Designing a nanobody against a LytTR family regulator

How can a small binder grip a surface where oily, aromatic and charged side chains lie side by side? The site considered here, on a LytTR family transcriptional regulator from Spirosoma rhododendri, is mostly beta strand, with flanking loops. A partner has to cover its nonpolar groups without leaving nearby charges and backbone atoms buried and unpaired. Every structure and binding outcome below is computed, and none is measured.

The target sequence is: MNSPSVSDKTSPPSSSNPVENRVKLAGTPAFDPASVIYLEGSGNYTIIHFTDGRRELVAMTLVVVAKQLPALLRVHKSYAIAVTGIGHLRWVGKVNSKRALVITMRNQAQIAVSRRRGAQMAPVLSQRTGIIIGQPLAKM

The starting nanobody is: EVKLVESGGGLVQPGGSLRLSCAASGSISIFKLVGWYRQTPGKQRDLVADIMDSGSTNYGDSVKGRFTISRDNTKNTVYLQMNSLKPEDTAVYYCYGFIKRRGRYWGQGTQVTVSS

Backbone model:
């Protein structure tokens, strides 16, 4: 281990240097992947939501960003989440429509699991979080 | 060419106030998000505040309750009102904006110094 940190330069980082297990995406500072609570895709850009309340926008699709953050779970075509950030799970439904599994993240964000994935995903999420949730009323 | 220009930085005493402005060379409405980061030497840029085209605002924990971000569409400008300033707020403040399909744009920065 090199102990002499002679680089005491204080210039602003115009380019990020990876440190330890950090991720660098174009146009963002490098960040710790464990600091991400969820991703939100919007076609031609992605919003990265962090546990400390920051958000960063990148001109990349959700698929591309999520490949750099493989610990996140894809729950919807527009969302990937950190399971460790889940606060609540519940089924939500409108009159005369299929129920959706809704995830409330610890930062209070509410994220719907896609209807196709809801029945498959609910037992997985229940086991991983310890939150007990019943089956949807509609057949799965 | 899209440019963001900051103004309003300067020297202020602790407890004082400043208002930063970020003006776009084109319409501010092309930005999905406009906001402010700040940086002290040797550290990463930290979020100060941002505002989306929807009006949704977001603040860093250390400035919440003291700083207010707003936009004025008639003046094509985003403002950062900074109240109850502390020496810890001393930094270079960068305006930034995000345009769909094009990415992020940064201003050149403006120095804010809170003398202790």
């Amino acid at each position: 281990m090199n102990s002499p940190s002679v680089s005491d330069k204080t210039s602003p980082p115009s380019s990020s240097n990876p440190v330890e297990n950090r991720v660098k995406l174009a146009g963002t500072p490098a960040f710790d992947p464990a600091s991400v609570i969820y991703l939100e895709g919007s076609g031609n850009y992605t919003i990265i939501h962090f546990t400390d309340g920051r958000r960063e926008l990148v001109a990349m699709t959700l698929v591309v960003v999520a490949k750099q953050l493989p610990a996140l779970l894809r729950v919807h075509k527009s969302y990937a989440i950190a399971v460790t950030g889940i606060g609540h799970l519940r089924w939500v439904g409108k009159v005369n429509s299929k129920r959706a599994l809704v995830i409330t993240m610890r930062n209070q964000a509410q994220i719907a699991v896609s209807r196709r994935r809801g029945a498959q995903m609910a037992p997985v999420l229940s086991q991983r979080t310890g939150i007990i949730i019943g089956q949807p009323l509609a057949k799965m | 060419e899209v440019k963001l220009v900051e103004s309003g930085g300067g020297l202020v005493q602790p407890g004082g106030s400043l208002r930063l402005s970020c003006a776009a060379s084109g319409s501010i409405s092309i930005f999905k998000l406009v906001g402010w980061y700040r940086q002290t030497p040797g550290k990463q840029r930290d979020l100060v505040a941002d505002i989306m085209d929807s009006g949704s605002t977001n603040y860093g924990d250390s400035v919440k309750g003291r700083f207010t971000i707003s936009r004025d569409n008639t003046k094509n400008t985003v403002y950062l009102q900074m109240n109850s300033l502390k020496p810890e707020d001393t930094a270079v403040y960068y305006c930034y904006g995000f345009i769909k399909r094009r990415g992020r744009y940064w201003g050149q920065g403006t120095q804010v110094t809170v003398s202790s």

Residues are numbered sequentially along each chain, not by an antibody scheme. CDR1, CDR2 and CDR3 are the binder's variable loops, and each trial edits the running best.

In the starting design, the binder's M52 rests against target R55, and its N58 hydrogen-bonds to the backbone of target G53. Does M52->L + N58->S, both in CDR2, give a binder at least as good? Yes, it is predicted to surpass the start, and it becomes the running best. L52 still lies against R55, while S58 keeps the bond to G53 and also touches R55. The pose shifts, and the binder's R101 and R104 gain hydrogen bonds to target Y45 and the L57 backbone, respectively. The shorter side chains may let the nanobody settle closer, but neither edit can be credited alone.

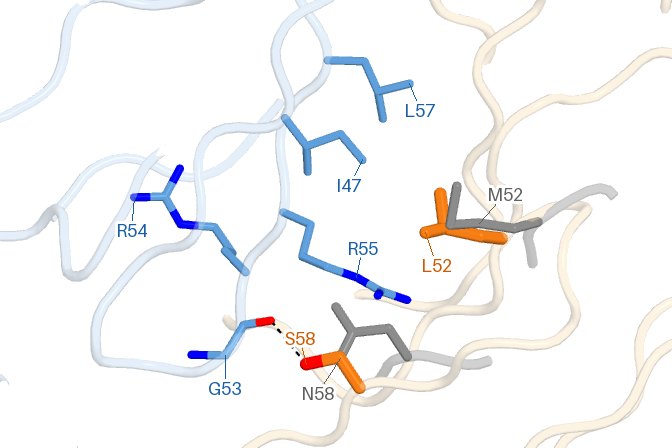
M52->L + N58->S near target G53, R54 and R55, with old side chains in gray, new ones in orange and target residues in blue. Only one of the repeated predictions is pictured each time, with dashes for its possible hydrogen bonds; some don't hold up in repeat predictions, and the text doesn't count them.

The binder's L52 leans on target R55. Its R104, in CDR3, forms a salt bridge with target E56, bonds to the backbone of G27 and L57, and touches T28. Does L52->M + R104->P strengthen binding? No, predicted binding gets weaker, and both edits are dropped. In a shifted pose, M52 meets target H49 and R55, P104 meets Y45, and the binder's K32 and L33 lose hold of L57. Proline has no charge and cannot donate hydrogen bonds, so losing the arginine is a plausible cause, though the methionine may contribute.

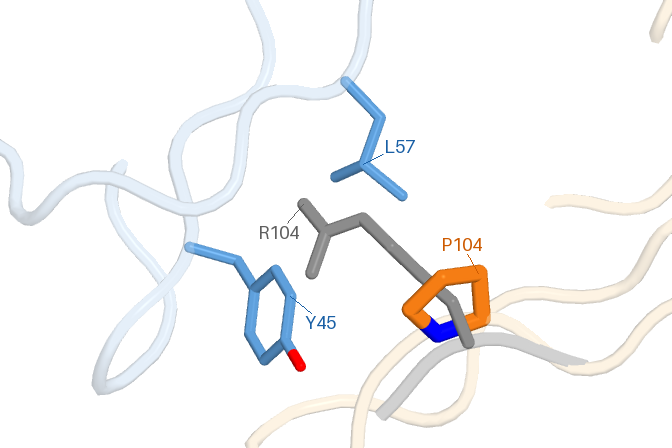
R104->P, shown with target Y45 and L57.

In CDR2, I51 only grazes target R55. In CDR3, K100 lies against target Y45, and the backbone of R101 bonds to that same tyrosine. What is the expected outcome of I51->A + K100->Q + R101->L? Binding is likely to be greatly impaired, and the running best stands. The variant has no reliable pose, so its contacts cannot be read. It removes positive charge near Y45 and shrinks a residue that may support CDR2, and any of these changes could be responsible.

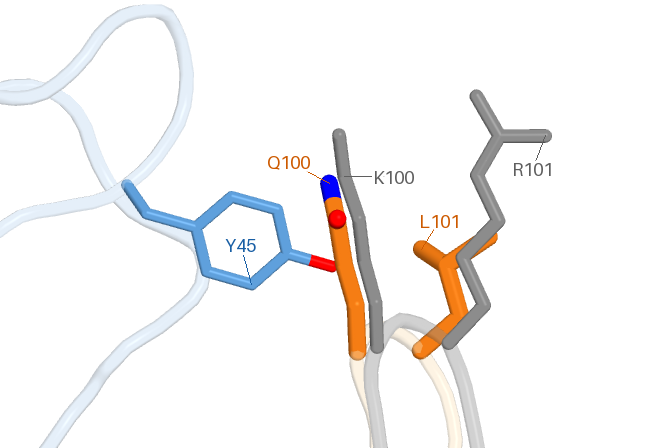
K100->Q + R101->L beside target Y45.

The binder's L33, in CDR1, makes a nonpolar contact with target L57. Does binding rise after L33->Y? No, it is predicted to fall steeply, and the edit is not kept. No trustworthy complex emerges. Tyrosine is larger and more rigid than leucine, and the loop as it stands may be unable to accommodate it.

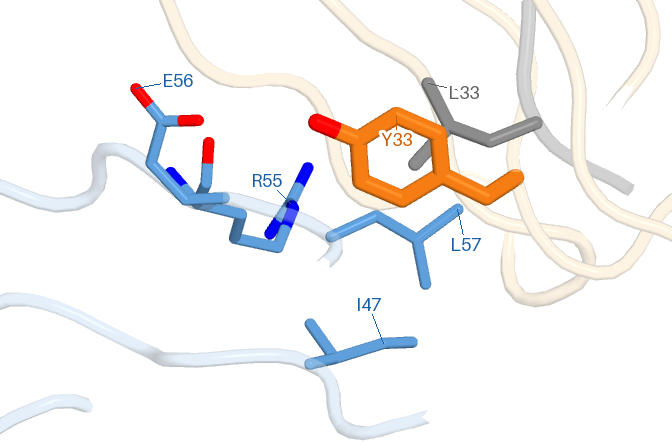
L33->Y among target I47, R55, E56 and L57.

R102, in the binder's CDR3, has no lasting contact with the target. Does R102->K compromise recognition? No, modelled recognition is essentially unaffected, and the running best keeps its arginine. The pose moves, but the lysine finds no steady partner either. Exchanging one positive side chain for another away from the interface probably changes little.

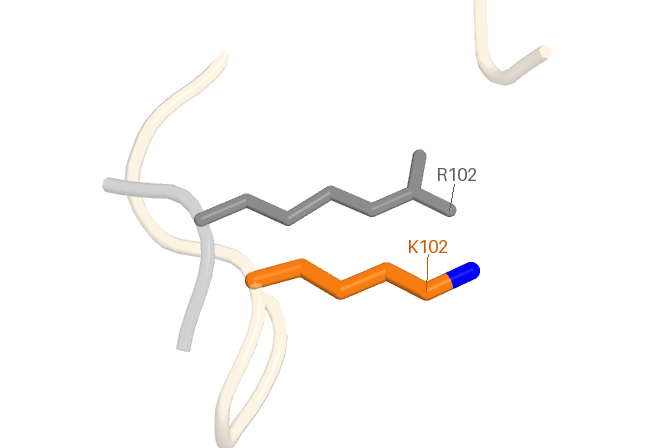
R102->K, with no target residue near enough to be drawn.

The binder's S56, in CDR2, hydrogen-bonds to target R55 through both its backbone and its side chain. Can the S56->E variant at least equal the running best? No, it is predicted to fall far short, with no dependable pose, and serine stays. A glutamate beside an arginine looks attractive on paper. However, the small serine probably suits the close spacing here, whereas a longer acid may disturb it and repel the binder's D50, which already pairs with R55.

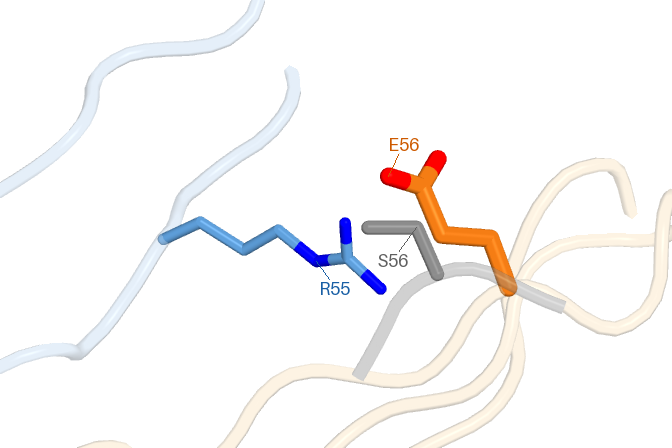
S56->E next to target R55.

F98, in the binder's CDR3, sits against target Y45 and L57. Does F98->Q tighten binding? Yes, binding is predicted to strengthen, and this variant becomes the running best. Q98 gives up Y45 but still touches L57, and it hydrogen-bonds to target E56 and the L57 backbone. As the pose adjusts, the binder's L33 reaches target R55 and its R104 reaches P29, while R101 loses its bond to Y45. An amide seems to suit this spot because it can satisfy polar groups along the strand that a phenyl ring cannot.

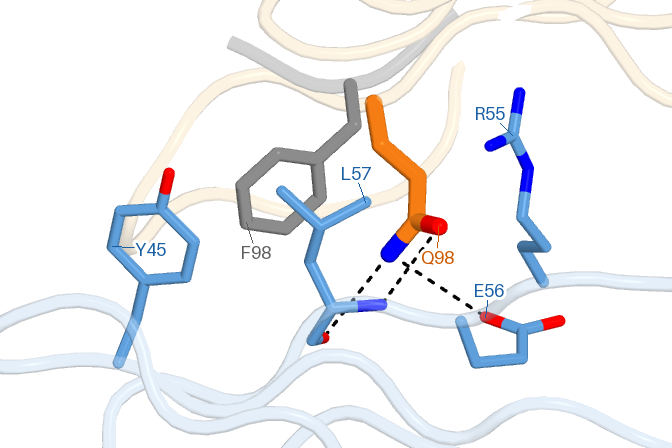
F98->Q with target Y45, R55, E56 and L57.

With Q98 in place, the binder's L33 touches both R55 and L57 of the target. How is L33->Y expected to fare in this setting? Binding is likely to be severely impaired, and leucine is retained. Once more the variant has no credible pose. If the tyrosine is short of room, replacing the ring at position 98 with glutamine does not supply it.

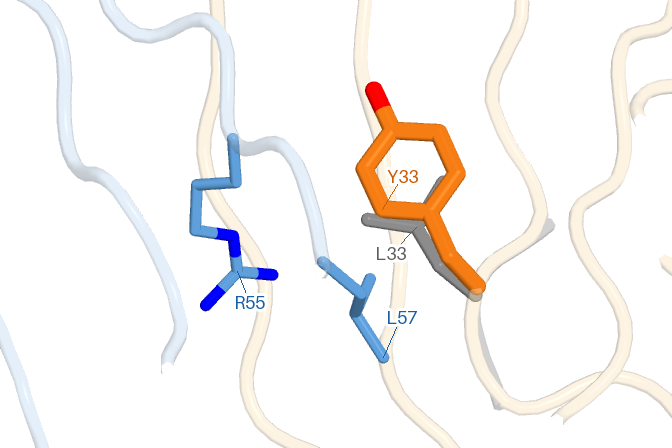
L33->Y alongside target R55 and L57.

The binder's L33 covers target R55 and L57, its Q98 bonds to E56 and the L57 backbone, and its R102 has no regular partner. Does binding rise after L33->Y + Q98->F + R102->K? No, the prediction is a sharp fall, and none of the edits is carried forward. The complex cannot be placed with confidence. This sequence is the earlier variant containing Y33 and F98 with K102 added, so the lysine evidently does not relieve the difficulty.

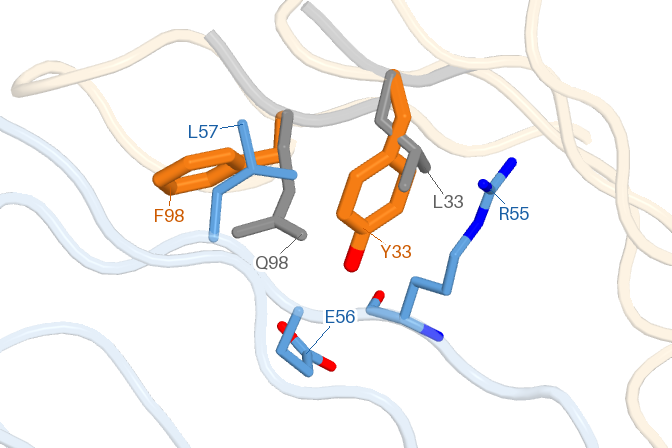
L33->Y + Q98->F near target R55, E56 and L57.

In the running best, which carries Q98, R102 still makes no steady contact with the target. Does R102->K by itself harm recognition here? No, predicted recognition is about the same, and the running best is unchanged. K102 also stays clear of the target, which supports the idea that the two basic residues are interchangeable at this position.

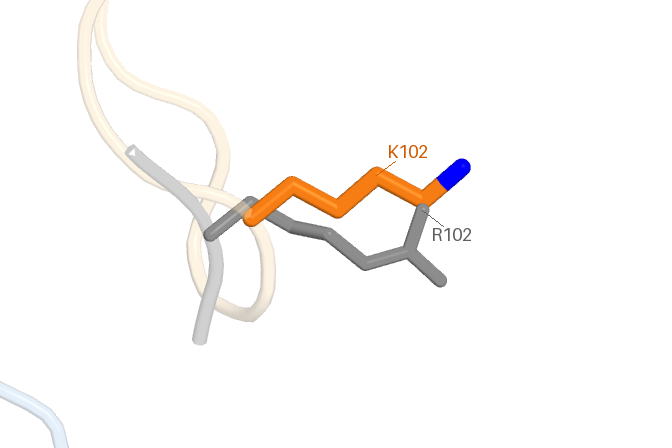
R102->K in the binder's CDR3, with no target residue within drawing range.

The binder's K32, in CDR1, hydrogen-bonds to target Y45 and lies along Y45 and L57. Does the K32->F variant hold its own against the running best? Yes, it is predicted to match it, though without a gain it is not adopted. F32 settles on target I47 and L57. In the shifted pose, the binder's K100 reaches L57 and R101 bonds to Y45, while L33 loses L57. The gains and losses appear to cancel, suggesting that either a ring or the hydrocarbon stem of lysine can cover this patch.

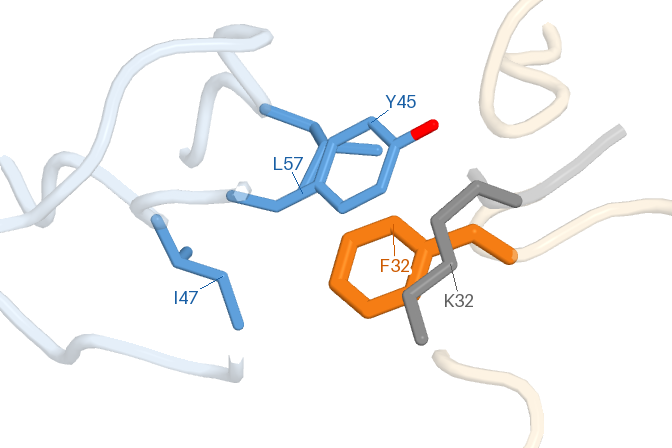
K32->F with target Y45, I47 and L57.

F31, in the binder's CDR1, has no stable target contact. L33 touches target R55 and L57, and Q98 bonds to E56 and the L57 backbone. Does F31->I + L33->Y + Q98->F strengthen binding? Yes, computed binding is stronger, and all three edits enter the running best. Y33 rests on R55 and L57 and bonds to the R55 backbone, while F98 returns to Y45 and L57. The pose shifts so that the binder's L52 gains target I47 and its Y96 gains E56, although S58 loses its grip on G53 and R55.

This sequence differs from the first L33->Y variant only by F31->I, so that edit makes the difference when Y33 and F98 are present. Yet I31 has no steady target contact, so the contacts do not explain its effect. Perhaps the smaller residue lets CDR1 adopt a shape that accommodates the tyrosine.

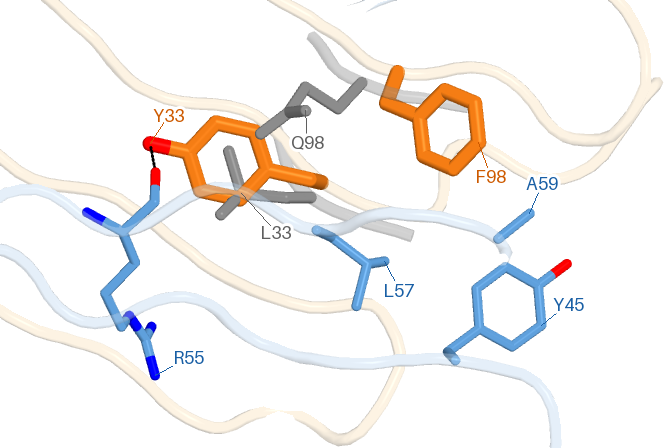
L33->Y + Q98->F with target Y45, R55, L57 and A59.

In CDR2, the binder's D50 forms a salt bridge with target R55, while S58 now just brushes G53 and R55. What is the expected effect of D50->S + S58->T? Binding is likely to be much worse, with no convincing pose, and both edits are discarded. Removing the charge that pairs with R55 is the more obvious explanation, but the branched threonine is not tested separately and cannot be cleared.

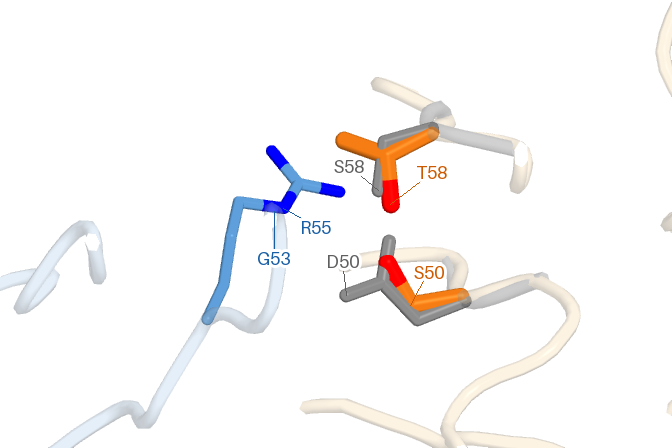
D50->S + S58->T near target G53 and R55.

The binder's S58 remains only lightly in touch with target G53 and R55. Does binding rise after S58->N? No, it is predicted to stay about level, so serine remains. Asparagine restores a hydrogen bond to the G53 backbone. At the rim of the interface, that bond may be worth little more than the bonds to water that it replaces.

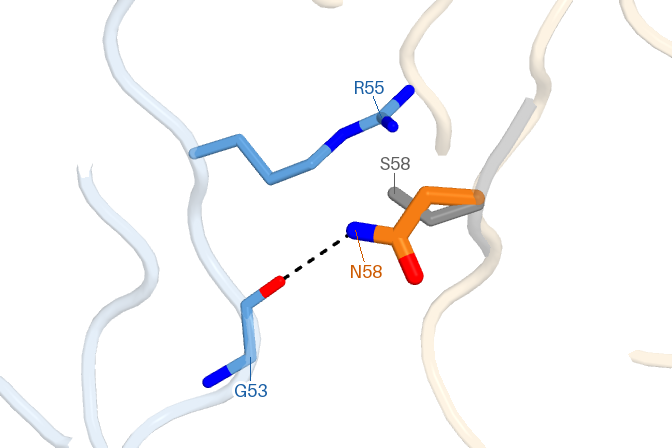
S58->N beside target G53 and R55.

The binder's L52 nestles against target I47, R55 and L57. Does L52->E compromise recognition? Yes, predicted recognition is badly compromised, and leucine is kept. No reliable pose is found. Although glutamate could in principle pair with R55, it would probably have to bury its charge against I47 and L57, close to the binder's already negative D50.

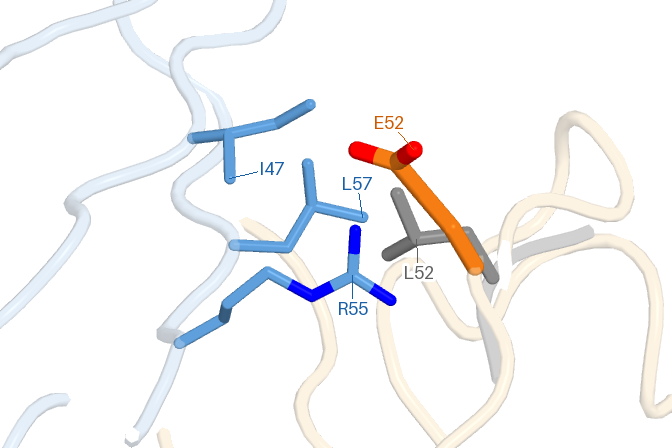
L52->E among target I47, R55 and L57.

The best design overall carries F31->I + L33->Y + M52->L + N58->S relative to the start, with position 98 back at phenylalanine. It is predicted to bind far better than the starting nanobody, and its interface is modelled with confidence.

Its sequence is: EVKLVESGGGLVQPGGSLRLSCAASGSISIIKYVGWYRQTPGKQRDLVADILDSGSTSYGDSVKGRFTISRDNTKNTVYLQMNSLKPEDTAVYYCYGFIKRRGRYWGQGTQVTVSS

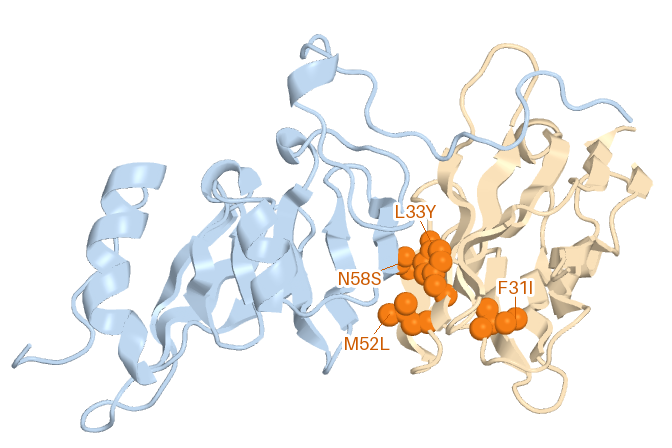
The whole final complex, with the target in pale blue, the binder in pale orange and the side chains that differ from the start as orange spheres.

What does this target want from a binder? The predictions favor a close fit along its strand from R54 to L57. Target R55 is best met by an acid at binder position 50 and a small hydrogen-bonding serine at 56, while the framework's Y37 and L47 cover target R54. Target E56 pairs with the binder's Y96 and R104, and that arginine also bonds to the target backbone. The nonpolar patch of target Y45, I47 and L57 suits leucine at binder position 52, lysine or phenylalanine at 32, and tyrosine at 33 together with isoleucine at 31. Position 98 depends on its neighbours: glutamine is favored with F31 and L33, while the best design uses phenylalanine.

The models tolerate serine or asparagine at 58 and arginine or lysine at 102. They disfavor glutamate at 52 or 56, and Y33 while F31 remains. Variants that replace D50, R104, or I51 together with K100 and R101 are also predicted to bind worse, so these residues are safest kept, though none is tested alone.